The target was a YokE-like PH domain-containing protein from Amycolatopsis.

Target sequence: MPMPANARERCREFLEDGEVIQYLIPGISLYVDGVRTRAAFFIVVTDRAITVLYGGRFRRYSPKAVYDRVSRRTEIGPVEVHPSLGPVLSFARLHLEIDEEYVSAVRAANLEGAHDLPPDPLPDL

Starting minibinder sequence: SSEEREELETVIRLLIIFLGLVDEHREAGFEDDPDYLPYIRKARRLLEEVGRRSPEIRRKSRSYRRIEEVLDRLEREAERRQ

All structures and outcomes described here were computed predictions, and none was measured in an experiment.

## Step 1: position 24

Changing E to W at position 24 was predicted to be severely damaging. In the binder's first helix, E24 had rested against target G56, R57 and F58 and hydrogen-bonded to the backbone of R57, F58 and R59. With tryptophan, no reliable binding mode emerged, plausibly because its bulky ring could not accept those hydrogen bonds. The starting design remained the running best.

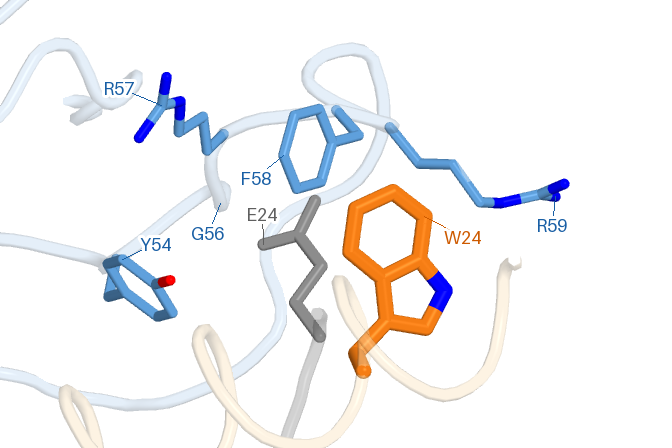
E (gray) to W (orange) at position 24, overlaid on the earlier design's pose, with target Y54, G56, R57, F58 and R59 in blue. Each close-up shows one of several predicted models, with close polar atoms joined by dashes; the text counts only contacts that most of the models share.

## Step 2: position 10

The change of T to I at position 10 was predicted to be harmless but brought no gain. Both side chains lay against target R93 from the first helix, suggesting that the threonine hydroxyl mattered little there. T10 was kept.

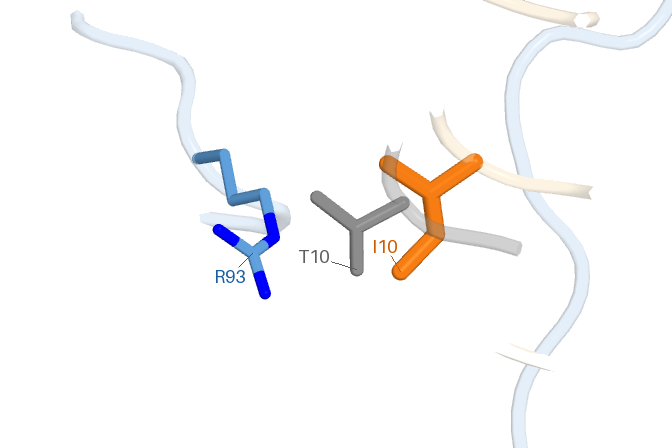
T to I at position 10, beside target R93.

## Step 3: position 30

The calculation was indifferent to F to L at position 30. This binder loop residue touched target F58 in either form, so an aliphatic side chain apparently served as well as an aromatic ring. The running best was unchanged.

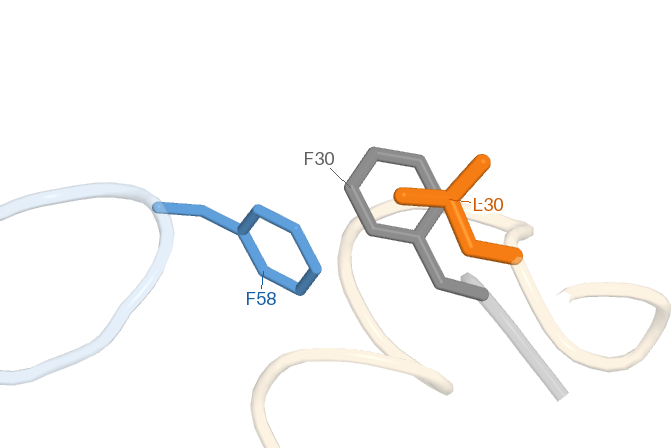
F to L at position 30, with target F58.

## Step 4: position 25

H to F at position 25 was strongly disfavored by the calculation. H25, in the binder's first helix, had leaned on target F58, whereas the variant could not be placed on the target with confidence. Phenylalanine kept a flat ring but lacked histidine's polar nitrogens, which may have mattered here. The change was dropped.

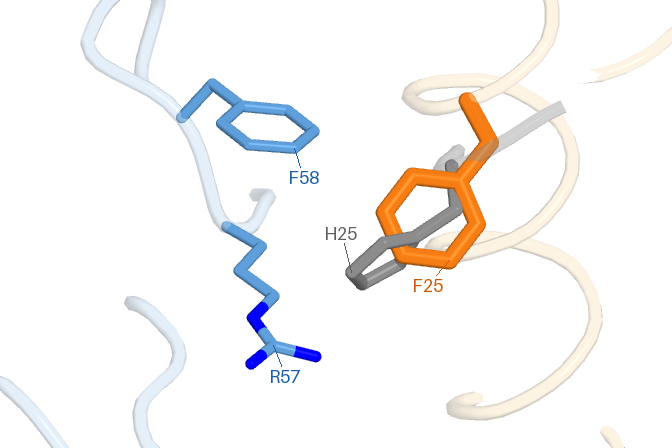
H to F at position 25, near target R57 and F58.

## Step 5: position 25

With H to I at position 25, the design was expected to be a much weaker binder. The contact between histidine and target F58 again gave way to an uncertain complex. Since isoleucine and phenylalanine differ in shape, their shared lack of polarity was a possible cause. H25 stayed.

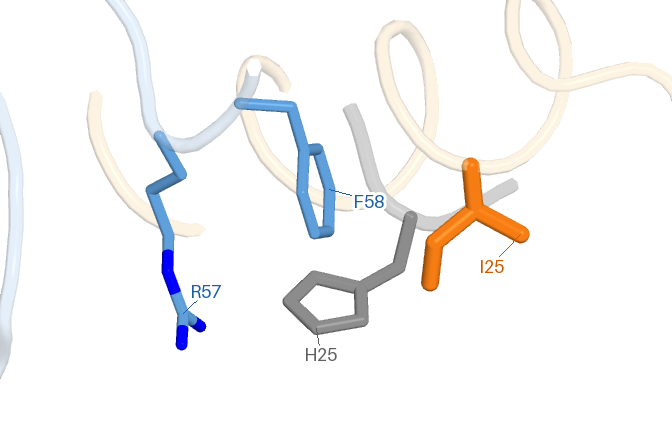
H to I at position 25, near target R57 and F58.

## Step 6: position 10

T to Y at position 10 was predicted to be advantageous. Like threonine, tyrosine lay against target R93. Elsewhere, binder E7 gained a salt bridge to R93 and binder F18 reached target T37, while binder D35 stopped packing against target R57. The larger side chain may have adjusted how the helix sat. This variant became the running best.

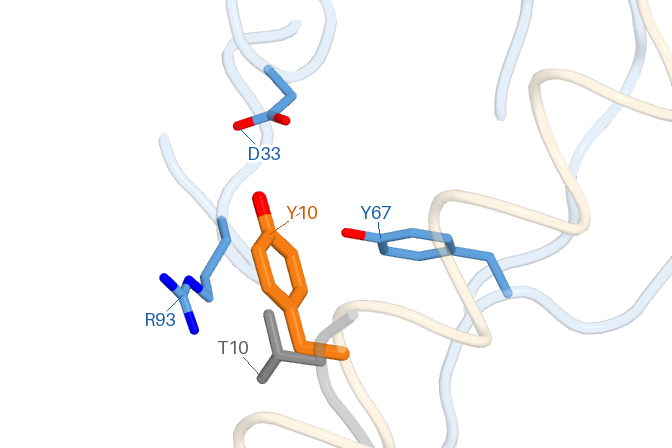
T to Y at position 10, with target D33, Y67 and R93.

## Step 7: position 21

Changing L to G at position 21 was predicted to destabilize the complex greatly. Leucine had extended from the first helix to target T37 and R57, and without it no dependable bound arrangement was found. Glycine removed that packing and probably also loosened the helix. L21 was retained.

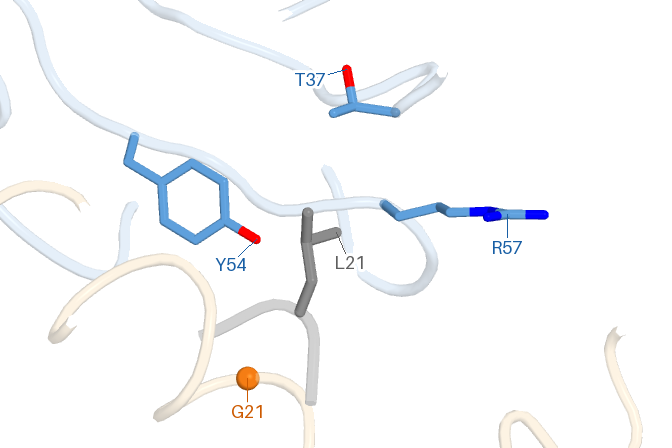
L to G at position 21, overlaid on the earlier design's pose, with target T37, Y54 and R57.

## Step 8: position 18

F to W at position 18 was predicted to be harmful. Either ring, projecting from the first helix, met target V32, V35 and T37. However, binder I17 lost target F41, and binder R13 lost its packing against target Y67 and D68. New contacts from binder Y10 to target Y67, including a hydrogen bond, and from binder L21 to target Y54 apparently did not compensate. The larger ring may have nudged the helix, and F18 was kept.

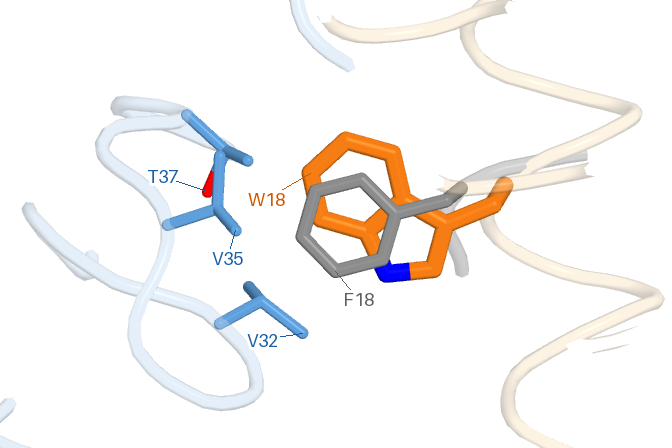
F to W at position 18, among target V32, V35 and T37.

## Step 9: position 14

The calculation disfavored L to D at position 14. In the first helix, leucine had rested against target D33. Aspartate touched target V32 and hydrogen-bonded to target Y67, but put a negative charge close to target D33. Repulsion and the loss of nonpolar surface probably outweighed the new bond. The change was not adopted.

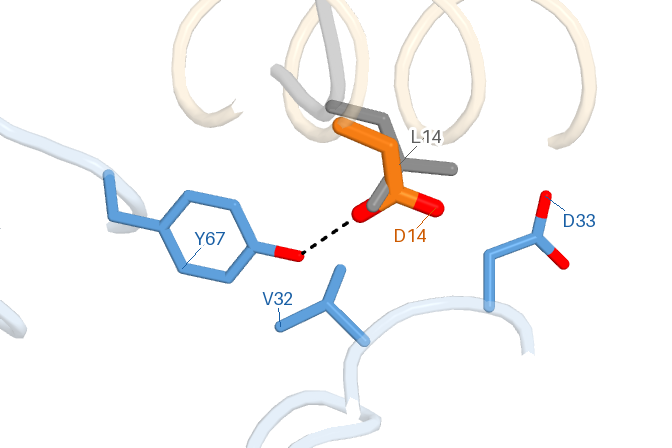
L to D at position 14, with target V32, D33 and Y67.

## Step 10: position 20

With G to D at position 20, the design was expected to be a stronger binder. Glycine had only grazed target Y54 from the first helix. Aspartate packed against the target strand residues Y54 and K64, forming a hydrogen bond with the former and a salt bridge with the latter. Binder Y10 also gained target Y67 and binder Y39 gained target T37, while packing was lost between binder R13 and target D68 and between binder L21 and target R57. The well-matched polar partners likely explained the benefit, and D20 joined Y10 in the running best.

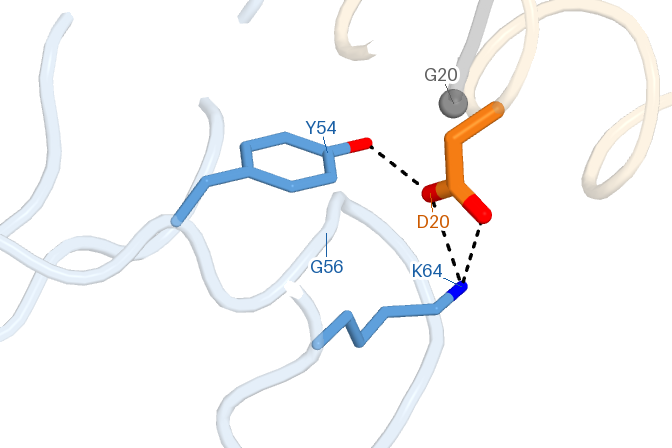
G to D at position 20, with target Y54, G56 and K64.

## Step 11: position 30

F to V at position 30 was predicted to be tolerated, without advantage. Even this smaller side chain maintained the binder loop's contact with target F58, suggesting that nonpolar residues of several sizes would do. F30 remained.

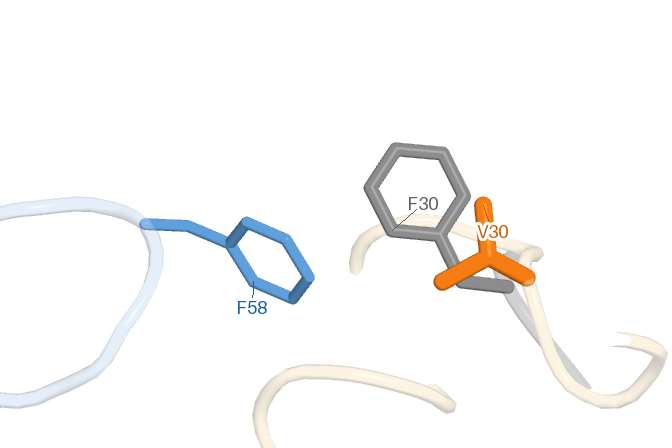
F to V at position 30, beside target F58.

## Step 12: position 25

The predicted effect of H to Y at position 25 was neutral. Tyrosine kept the contact with target F58 and added one with target R57, which lost its salt bridges to binder D33 and D35 and its hydrogen bond to binder Y39. Gains and losses may have balanced. Unlike phenylalanine and isoleucine, tyrosine shares with histidine both a ring and a polar group, a possible reason for its acceptance. The running best kept H25.

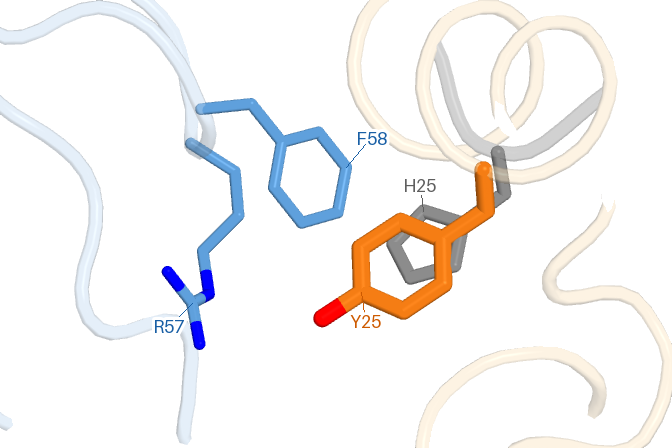
H to Y at position 25, with target R57 and F58.

## Step 13: position 10

Y to Q at position 10 was neither favored nor disfavored by the calculation. Tyrosine had packed against target Y67 and R93, whereas glutamine only brushed these and D68. Binder L14 gained target Y67 and binder L21 gained target Y54, while binder E24 lost its packing against target F58. The ring thus seemed dispensable, and the contacts did not fully explain its earlier advantage over threonine. Y10 was retained.

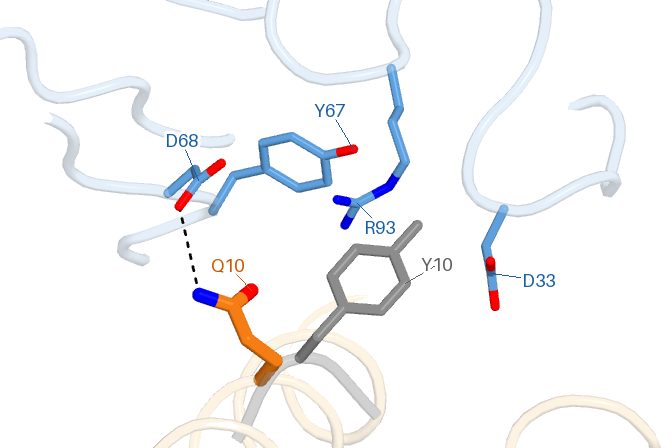
Y to Q at position 10, with target D33, Y67, D68 and R93.

## Step 14: position 46

L to K at position 46 was predicted to be very harmful. Leucine, in the binder's second helix, had scarcely reached target D33, yet the variant had no convincing placement on the target. So slight a contact did not explain the result; a charge here may instead have disturbed packing within the binder. The change was discarded.

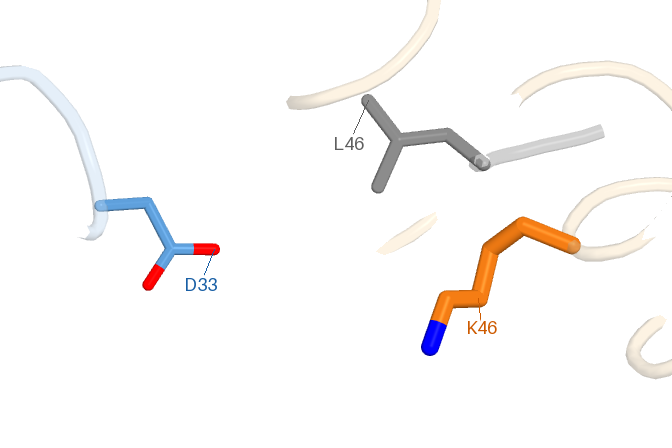
L to K at position 46, near target D33.

## Step 15: position 13

Changing R to A at position 13 was predicted to stabilize the complex. Arginine, in the first helix, had touched target Y67 and formed a salt bridge with target D68. Alanine kept only the Y67 contact, so the contacts alone did not account for the gain. Perhaps a small, helix-favoring residue fitted more easily than a long, flexible one. A13 was carried into the running best.

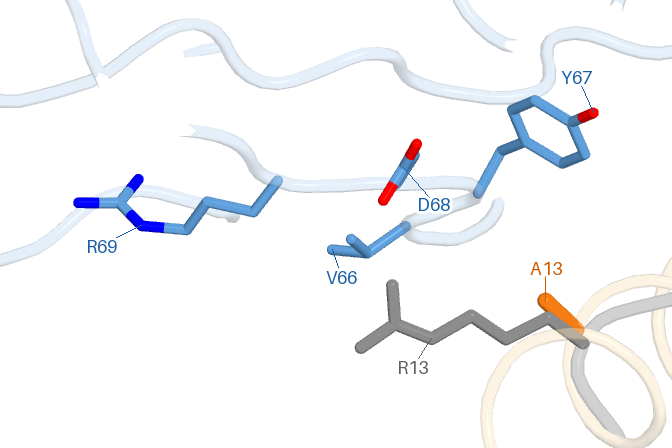
R to A at position 13, with target V66, Y67, D68 and R69.

## Step 16: position 66

R to Y at position 66 left predicted binding about the same. Neither side chain, in the binder's fourth helix, made a persistent contact with the target, consistent with the lack of effect. R66 stayed.

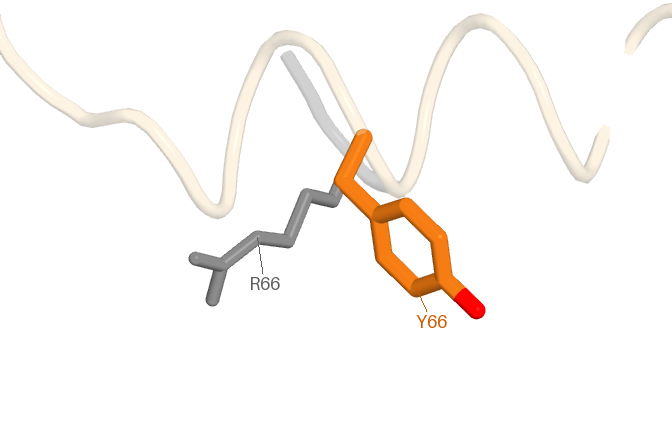
R to Y at position 66, with no target residue close enough to be drawn.

## Step 17: position 39

Y to F at position 39 was predicted to be harmless, though not helpful. From the second helix, both rings lay against target V35, R36 and T37. Removing the hydroxyl eliminated hydrogen bonds to target R57 and the backbone of target R36, while binder D35 gained packing against R57. The ring therefore seemed to matter more than those bonds. Y39 was kept.

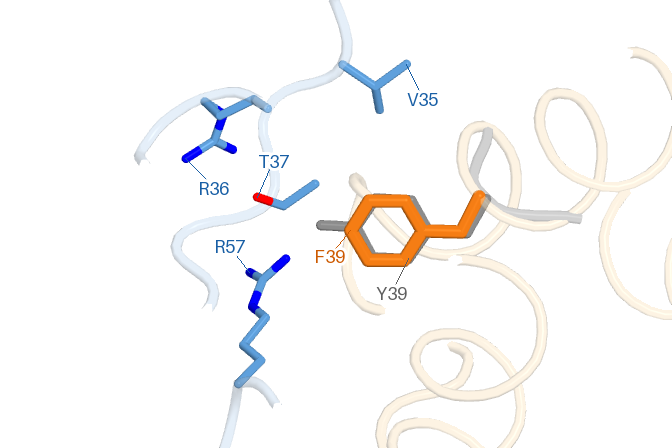
Y to F at position 39, with target V35, R36, T37 and R57.

## The overall best and the target's preferences

The overall best combined T to Y at position 10, G to D at position 20 and R to A at position 13. It was expected to be a much stronger binder than the starting design, and its interface was predicted with confidence.

Final sequence: SSEEREELEYVIALLIIFLDLVDEHREAGFEDDPDYLPYIRKARRLLEEVGRRSPEIRRKSRSYRRIEEVLDRLEREAERRQ

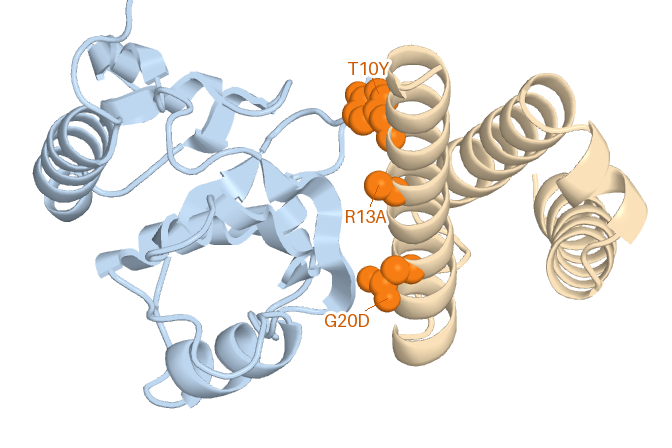
The whole final complex, with the target in pale blue, the binder in pale orange and the side chains that differ from the start as orange spheres.

The predictions favored an interface carried mainly by the binder's first helix. Its nonpolar face placed L14 against target D33, F18 against target V32, V35 and T37, and L21 against target T37 and R57. Binder I17, which was never varied, met target F41, Y54 and Y67. Acidic side chains were favored at position 20, facing target Y54 and K64, and at position 24, facing K64 and the target backbone at R57 and F58. Position 25 suited a ring with a polar group, position 13 did better with alanine than arginine, and position 10 did better with tyrosine than threonine, with glutamine serving about as well as tyrosine.

Beyond that helix, binder position 30 accepted several nonpolar side chains and position 39 accepted either ring tried. Salt bridges from binder D33 and D35 to target R57, and from binder K42 to target D33, were present but not tested directly. The predictions argued against tryptophan at binder positions 18 and 24, glycine at 21, wholly nonpolar residues at 25, lysine at 46, and a negative charge at 14 beside target D33.